# A helical minibinder against a DUF4890 protein

We begin with a minibinder of 76 residues and three helices, set against a DUF4890 domain-containing protein from Bacteroidales.

Here is the starting design: QRRRRRIIRRIIREIIEILEEELQNNNPEMIQMAINYLEQIIDQVEENDGDEEIIKKLEDLKDQFWDKLDEVIEKQ

And here is the target: MTVLCSLPMSAQKRGQRLSPEEMVNKKVEQLDKVLTLTDSQEKSVRSLYTDFYSKAIKREERKAKLDELNKSIEALLTDEQKKAFTEWNSKKAERASKRKQ

Backbone model:
């Protein structure tokens, strides 16, 4: 589990910045663990996440933008990776649906 | 294992306190990054069979950041 690595480690540092670069690194690492990305795929995915996390997005637009991002990522993947990606995303959607009940 | 879960819960609560201070931030990019960070934290806690009480608090905090972001964007 990497929760400790992805969180600020010190409560004493007021104004510690939430870094887009740190978020991109964590998302790429997370995806690589699930899919086992090639170097070329990693570079492309890193670029997609960097672009996505560089902007503020309106609340009502966020789902559509996330769907676009996931489609762009999926286009880079092999058939085996697509299956794992779909399963991983389906589990997240199930957990989110249960919370809304 | 039980000791590790207690340490993780304490760290998450400290992060919640830090993020609650960040609700006063009027920089929309920083507000969005807090939302993105909360989404990542929630995802990781869920993957590790995390405490539902903590997840609910994180989700509530994320909604507060969304409300703040909507407010800030509307004033621009």
């Amino acid at each position: 589990m990497t929760v400790l690595c992805s969180l600020p480690m010190s409560a004493q540092k007021r104004g510690q910045r939430l870094s887009p670069e740190e978020m991109v690194n964590k998302k790429v690492e997370q995806l690589d663990k699930v899919l086992t990305l090639t170097d070329s795929q990693e570079k492309s995915v890193r670029s997609l996440y960097t672009d996505f996390y560089s902007k503020a997005i309106k609340r009502e637009e966020r789902k559509a933008k996330l769907d676009e991002l996931n489609k762009s990522i999926e286009a880079l993947l092999t058939d085996e990776q697509k299956k794992a990606f779909t399963e991983w995303n389906s589990k997240k959607a199930e957990r989110a649906s249960k919370r809304k009940q | 294992q039980r000791r590790r879960r207690r340490i993780i819960r304490r760290i998450i609560r400290e992060i919640i306190e830090i993020l609650e201070e960040e609700l006063q931030n009027n920089n929309p990019e920083m507000i969005q990054m807090a939302i993105n960070y909360l989404e990542q934290i929630i995802d990781q806690v869920e993957e590790n069979d995390g405490d539902e009480e903590i997840i609910k608090k994180l989700e509530d905090l994320k909604d507060q950041f969304w409300d703040k972001l909507d407010e800030v964007i509307e004033k621009q």

Keep in mind that every structure and every effect on binding here is a computed best guess, not a measurement.

The binder's first helix lays isoleucines along the target's greasy N-terminal stretch. Its second helix makes the broadest contact, reaching the target's Leu18, Met23, Tyr53 and Arg62. Its third rests Trp66 against the target's Arg59 and Arg62, and acidic side chains from both later helices pair with target arginines. We compare each variant with the best design so far, which we call the parent sequence.

## 1. R4L/Q44R

The binder's Arg4, in helix 1, grazes target Met1, while its Gln44, in helix 2, hydrogen-bonds to target Ser6. The predicted effect of R4L/Q44R is that binding gets neither stronger nor weaker, so the parent stays. The leucine remains peripheral, and the arginine loses the hydrogen bond but lies against target Ser6 and Gln30, perhaps an even trade.

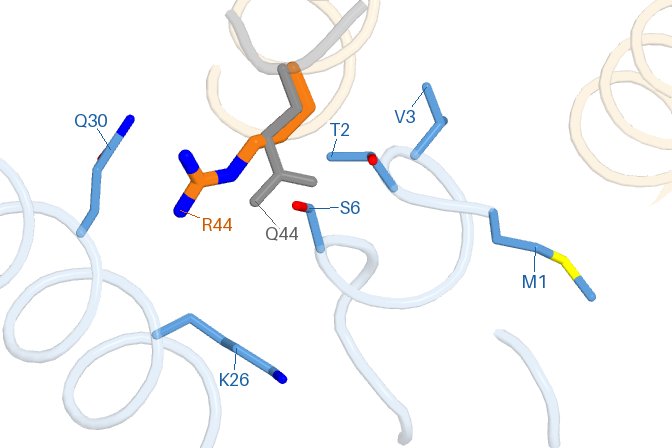
Q44R near target Val3, Ser6 and Gln30, with the old side chain gray, the new one orange and target residues blue. Only one of the repeated predictions is pictured each time, with dashes for its possible hydrogen bonds; the discussion ignores those that don't recur across predictions.

## 2. I18L/E21V

In helix 1, the binder's Ile18 leans on target Ala11, and its Glu21 brushes target Arg14. For the I18L/E21V variant, predicted affinity stays level, and we keep the parent. The leucine only skims target Gln12 and the valine finds no lasting partner, suggesting that the old contacts contribute little.

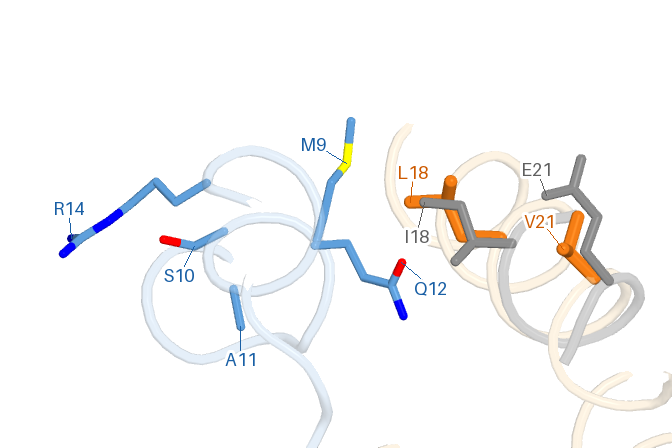
I18L/E21V beside target Ala11, Gln12 and Arg14.

## 3. E39R/D63V

Binder Glu39, in helix 2, forms a salt bridge with target Arg62, as binder Asp63, in helix 3, does with target Arg59. The computed binding verdict on E39R/D63V: greatly worsened, and we discard it. The variant cannot be placed reliably on the target. Removing acids and adding a positive charge opposite arginines plausibly spoils the charge match, though we cannot separate the mutations.

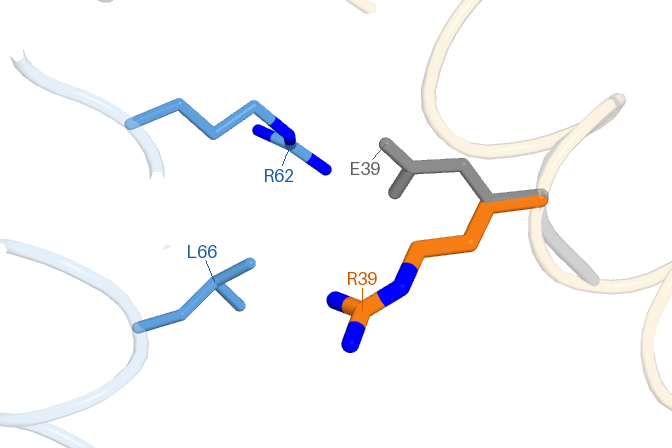
E39R near target Arg62 and Leu66, with the variant laid onto the parent's pose.

## 4. E22D

Binder Glu22, in helix 1, has no regular partner on the target. With E22D, the binder is predicted to hold on just as tightly, and the parent stands. The shorter acid pairs with target Arg17, while contacts with target Ala11 and Arg95 weaken elsewhere. These changes may cancel.

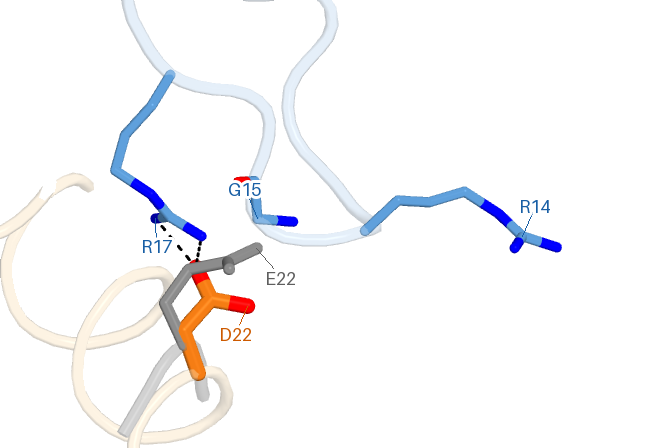
E22D alongside target Arg14, Gly15 and Arg17.

## 5. N36Q

Binder Asn36, in helix 2, sits against target Tyr53 and hydrogen-bonds to target Arg62. The N36Q variant, set against the parent sequence, is a weaker binder in the prediction, and we drop it. No dependable pose emerges. Glutamine carries the same amide one carbon farther out, so we can infer that reach matters here.

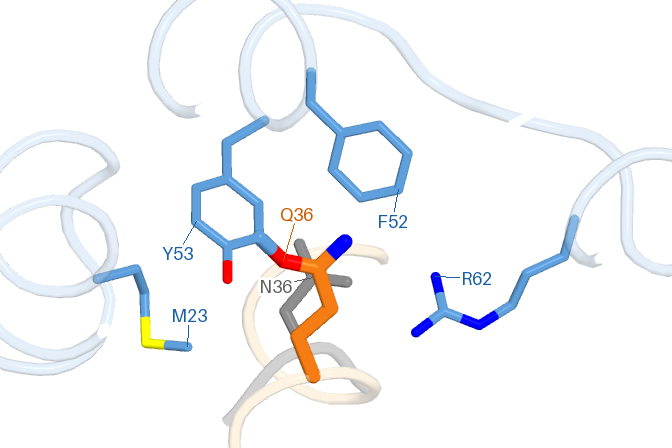
N36Q among target Met23, Phe52, Tyr53 and Arg62.

## 6. N36Q/Q44D

Now the same mutation comes with a change at binder Gln44, the partner of target Ser6. Incorporating N36Q/Q44D is expected to reduce affinity, so the parent remains. Again the placement is uncertain. N36Q alone could account for the loss, and the aspartate evidently does not rescue it.

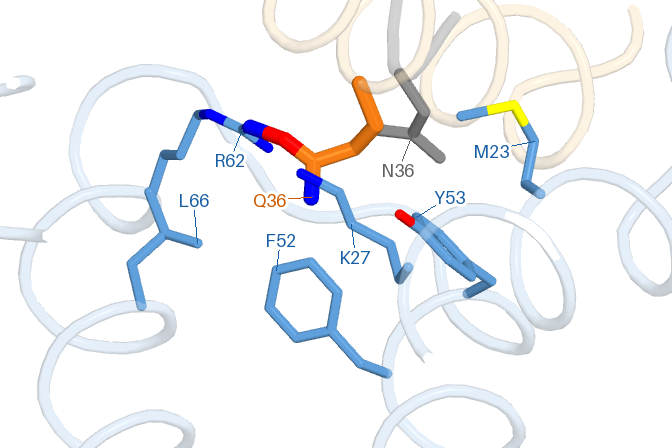
N36Q in the double variant, with target Lys27, Tyr53 and Arg62.

## 7. I18D

We return to binder Ile18 and its contact with target Ala11. The modelled effect of I18D is no real change in binding, and it is not adopted. The aspartate forms a salt bridge with target Arg17, which may offset packing lost elsewhere against target Leu4 and Met23. This position seems to accept quite different chemistries.

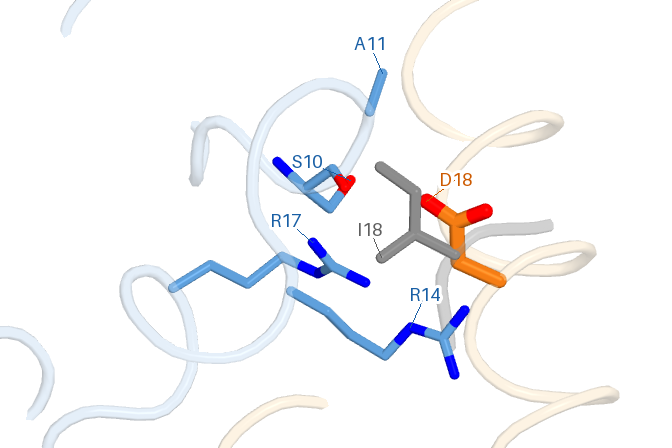
I18D near target Ala11, Arg14 and Arg17.

## 8. Y37F/E46D

In helix 2, binder Tyr37 nestles against target Pro8, Leu18 and Met23, while binder Glu46 pairs with target Arg95 and Arg99. For the Y37F/E46D variant, predicted affinity rises, and this becomes the parent sequence.

The phenylalanine meets target Ala11, Leu18 and Met23, and the aspartate keeps both salt bridges. Binder Glu52 also comes against target Arg99. Shedding a hydroxyl may suit the ring's nonpolar surroundings, but the shorter acid could equally be responsible.

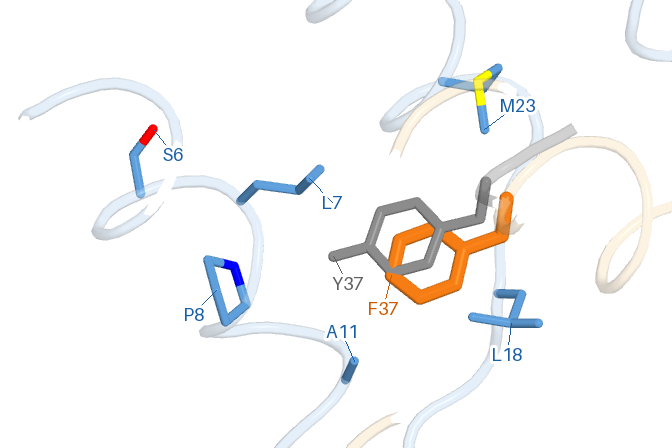
Y37F among target Pro8, Ala11, Leu18 and Met23.

## 9. Q32M/Q40F

Also in helix 2, binder Gln32 touches target Ala56 and hydrogen-bonds to the backbone of target Ile57, while binder Gln40 touches target Met23. The computed binding verdict on Q32M/Q40F: improved, and we carry both forward.

The methionine stays on target Ala56 without the hydrogen bond. The phenylalanine spreads across target Ser6, Met23, Lys26 and Lys27. Lysines have long hydrocarbon stems that can support a ring, so more buried nonpolar surface is a reasonable explanation, with the credit going to the pair.

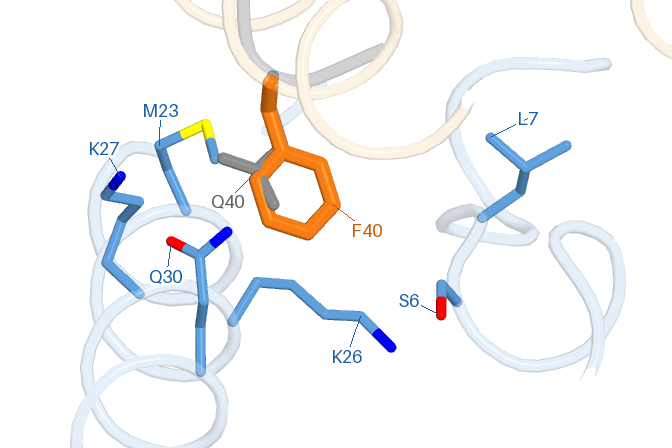
Q40F with target Ser6, Met23, Lys26 and Lys27.

## 10. E22D/E47Q

Binder Glu22 is still unpartnered, and binder Glu47, in helix 2, hydrogen-bonds to target Trp88. With E22D/E47Q, the modelled binder appears to bind just as tightly, so neither is kept. The aspartate grazes target Leu18, and the glutamine simply rests against the tryptophan. That hydrogen bond seems dispensable.

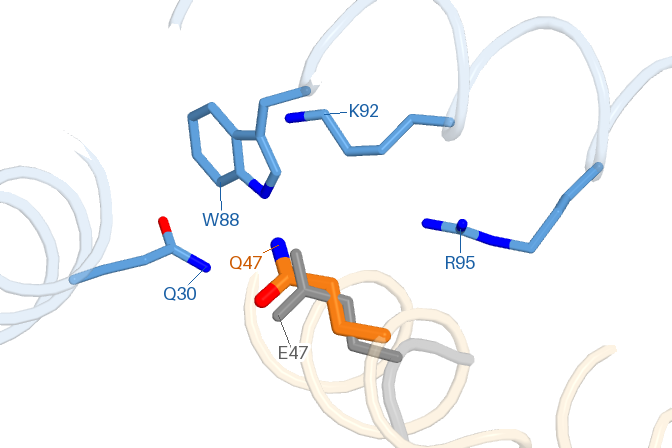
E47Q near target Trp88, Lys92 and Arg95.

## 11. F37Y/D46V

In the current parent, binder Phe37 contacts target Pro8 and Leu18, and binder Asp46 pairs with target Arg95 and Arg99. The F37Y/D46V variant is predicted to be a weaker binder, and we set it aside.

The tyrosine retains only target Leu18. The valine touches target Arg95 and hydrogen-bonds to it through the binder's backbone, but cannot form salt bridges, although binder Asp49 picks one up. The restored hydroxyl, the missing charge or both may be the cost.

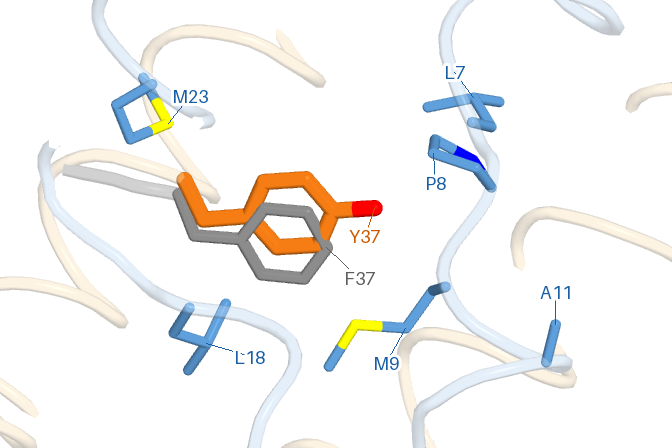
F37Y beside target Pro8, Leu18 and Met23.

## 12. N36F/N48R

Binder Asn36 engages target Tyr53 and Arg62, while binder Asn48, farther along helix 2, touches target Val3. Incorporating N36F/N48R is expected to reduce affinity, and the parent stays.

The new ring meets target Phe52 and Tyr53 but cannot make the old hydrogen bond. The arginine lies against target Met1, and contacts with target Leu4, Leu7 and Pro8 disappear. This fits a preference for asparagine at binder position 36, though the loosened N-terminal stretch may also matter.

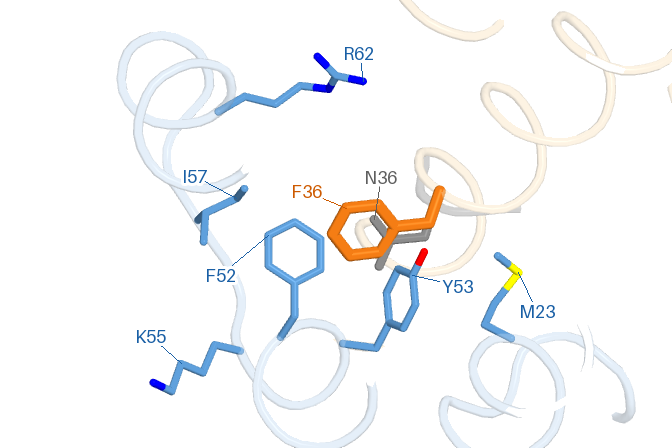
N36F among target Phe52, Tyr53 and Arg62.

## 13. E52R

Binder Glu52, early in helix 3, lies against target Arg99 without forming a salt bridge. The predicted effect of E52R is that binding gets stronger, giving us a new parent sequence.

The arginine itself only brushes target Lys98, which hardly explains the gain. Elsewhere, the binder's Met32 reaches target Arg62, its Ile42 meets target Arg99, and its Asp43 takes over from its Asp46 in pairing with target Arg95. Some N-terminal packing on the target is lost. The benefit may therefore be indirect, through a resettling of helix 2.

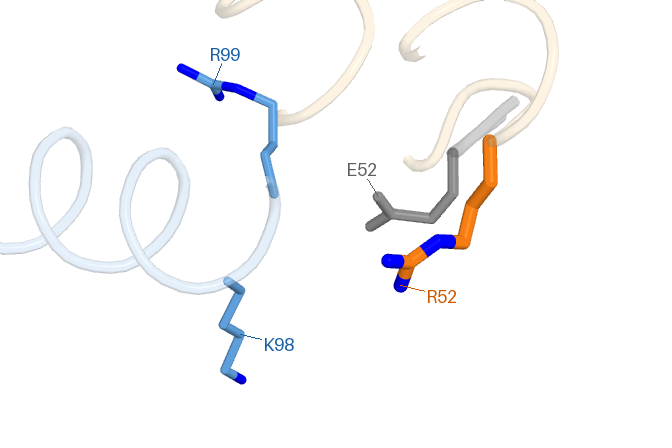
E52R next to target Lys98 and Arg99.

## 14. I15L

Binder Ile15, in helix 1, now has no persistent target contact. For the I15L variant, computed affinity stays level, and we retain isoleucine. Leucine finds no partner either, which is probably why the swap matters so little.

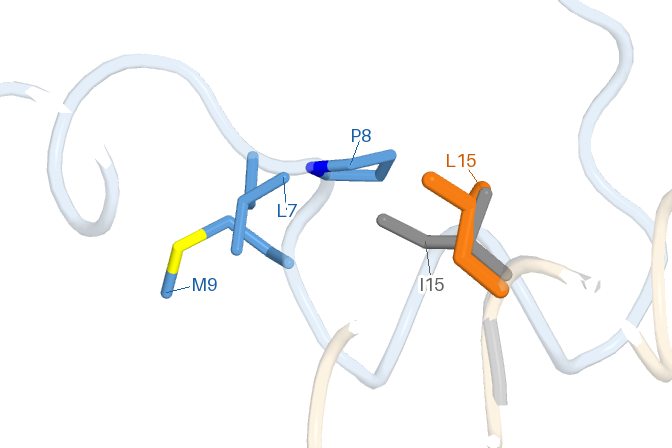
I15L with target Leu7, Pro8 and Met9.

## 15. E22D/I73E

Binder Glu22 remains free, while binder Ile73, late in helix 3, rests on target Lys58. The predicted binding verdict on E22D/I73E: worsened, so we keep the parent.

The pose shifts, the aspartate pairs with target Arg17, and the new glutamate makes no stable contact. Because E22D is neutral in an earlier parent, suspicion falls on the loss of isoleucine's packing.

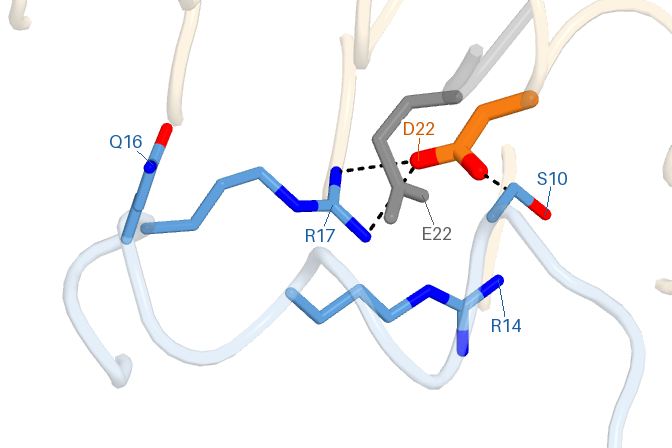
E22D near target Arg14, Gln16 and Arg17.

## 16. E39I

Binder Glu39 still forms its salt bridge with target Arg62. With E39I, the binder is predicted to bind just as tightly, and the parent is unchanged. Isoleucine lies against that same arginine, so packing can apparently stand in for charge pairing. The trouble with E39R/D63V thus seems to involve more than losing this bridge.

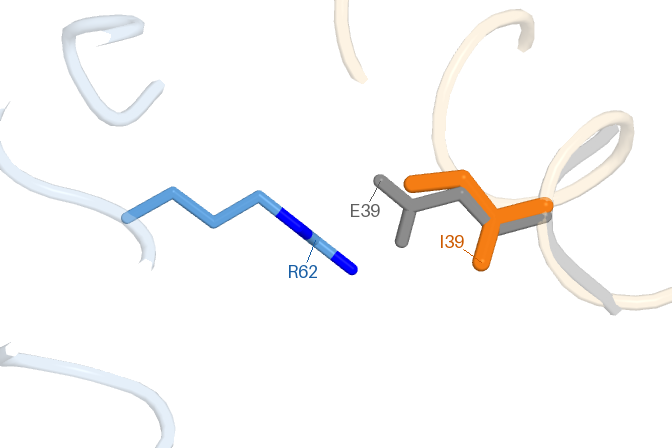
E39I beside target Arg62.

## 17. D63S/W66F

In helix 3, binder Asp63 now only grazes target Arg59. Binder Trp66 covers target Lys58, Arg59 and Arg62, and its backbone hydrogen-bonds to that Arg59. The D63S/W66F variant, set against the parent sequence, is a far weaker binder in the prediction, and we reject it.

The binder adopts a different pose, with the phenylalanine on target Lys26 and Gln30 and the serine just reaching target Arg95. Tryptophan's broad ring suits cationic side chains and may anchor this helix, but the lost acid could contribute too.

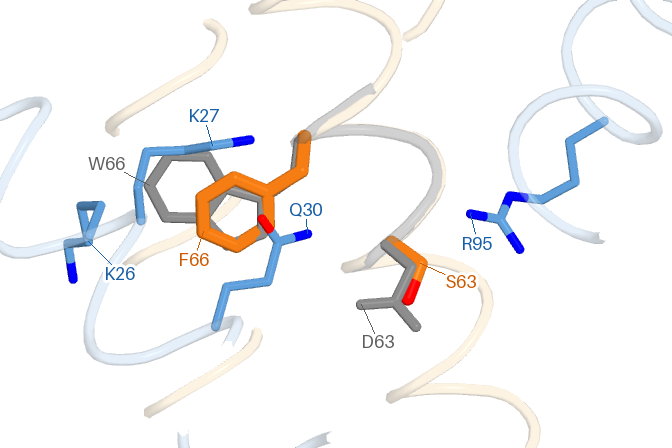
D63S/W66F with target Lys26, Lys27, Gln30 and Arg95, the parent laid onto the variant's pose.

## 18. I73D

Here binder Ile73, which leans on target Lys58, changes alone. Incorporating I73D is expected to reduce affinity, so isoleucine stays. You might expect an acid to pair with lysine, but the aspartate makes no lasting contact, and binder Trp66 loses its backbone hydrogen bond. As with glutamate, charge seems a poor substitute for nonpolar packing here.

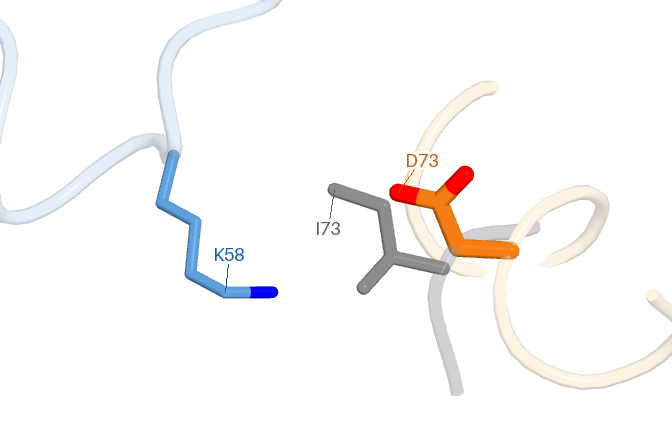
I73D beside target Lys58.

## 19. E29W/F40W

In helix 2, binder Glu29 skims target Ser54 and Ala56, and binder Phe40 lies across target Met23, Lys26, Lys27 and Gln30. The predicted effect of E29W/F40W is that binding gets weaker, and the parent stands.

Binder Trp29 meets target Ser54 and Lys55, and binder Trp40 keeps the phenylalanine's partners. However, the binder's Met32 leaves target Ile57, and its Trp66 loses the backbone hydrogen bond. Either bulky ring may be disturbing the fit elsewhere.

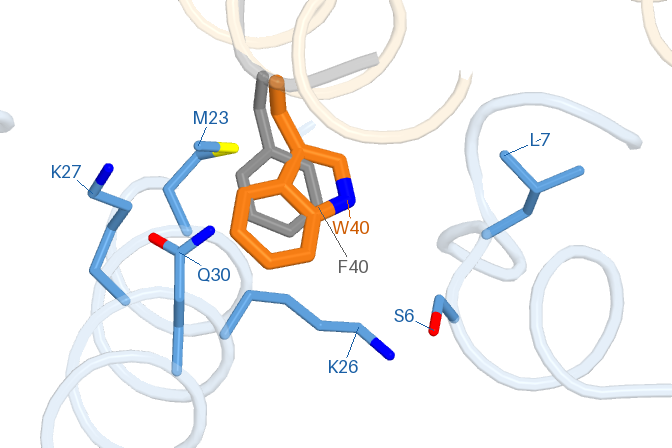
F40W among target Met23, Lys26, Lys27 and Gln30.

## What this target wants

The best design carries Q32M/Y37F/Q40F/E46D/E52R. It is predicted to bind far better than the start, with a confidently modelled interface.

Here is its sequence: QRRRRRIIRRIIREIIEILEEELQNNNPEMIMMAINFLEFIIDQVDENDGDREIIKKLEDLKDQFWDKLDEVIEKQ

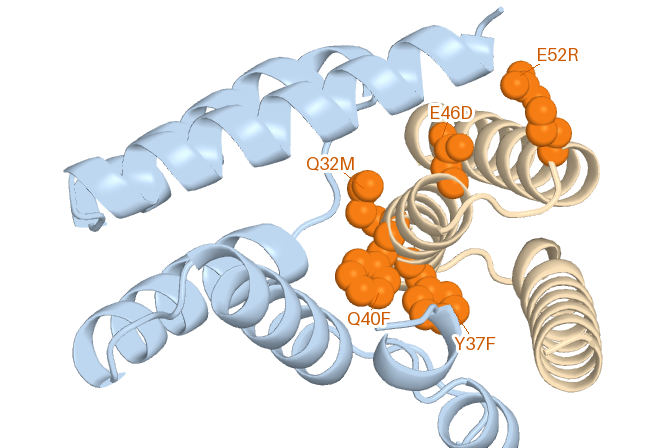
The whole final complex, with the target pale blue, the binder pale orange and side chains that differ from the start as orange spheres.

The predictions favor an interface carried by the binder's second and third helices, while the first tolerates most changes tried. On helix 2, they favor nonpolar side chains: Met32 against target Ala56 and Ile57, Phe37 against target Leu18, and Phe40 across target Met23 and the nearby lysines. Each arrives in a double mutation, so their individual shares are uncertain. Among them, binder Asn36 supplies a short amide for target Arg62.

The favored design also faces target Arg95 and Arg99 with acids at binder positions 43, 46 and 59, and target Arg59 with acids at 67 and 70, though most of these are untested. Binder Arg52 is preferred to glutamate, so charge matching is only part of the story. On helix 3, the broad ring of Trp66 and the nonpolar Ile73 lie against the target's basic side chains.

The predictions argue against lengthening binder residue 36 or putting an acid at 73. From paired mutations, they also caution against arginine at 39 with valine at 63, tyrosine at 37 with valine at 46, a smaller ring at 66 with serine at 63, and tryptophans at both 29 and 40.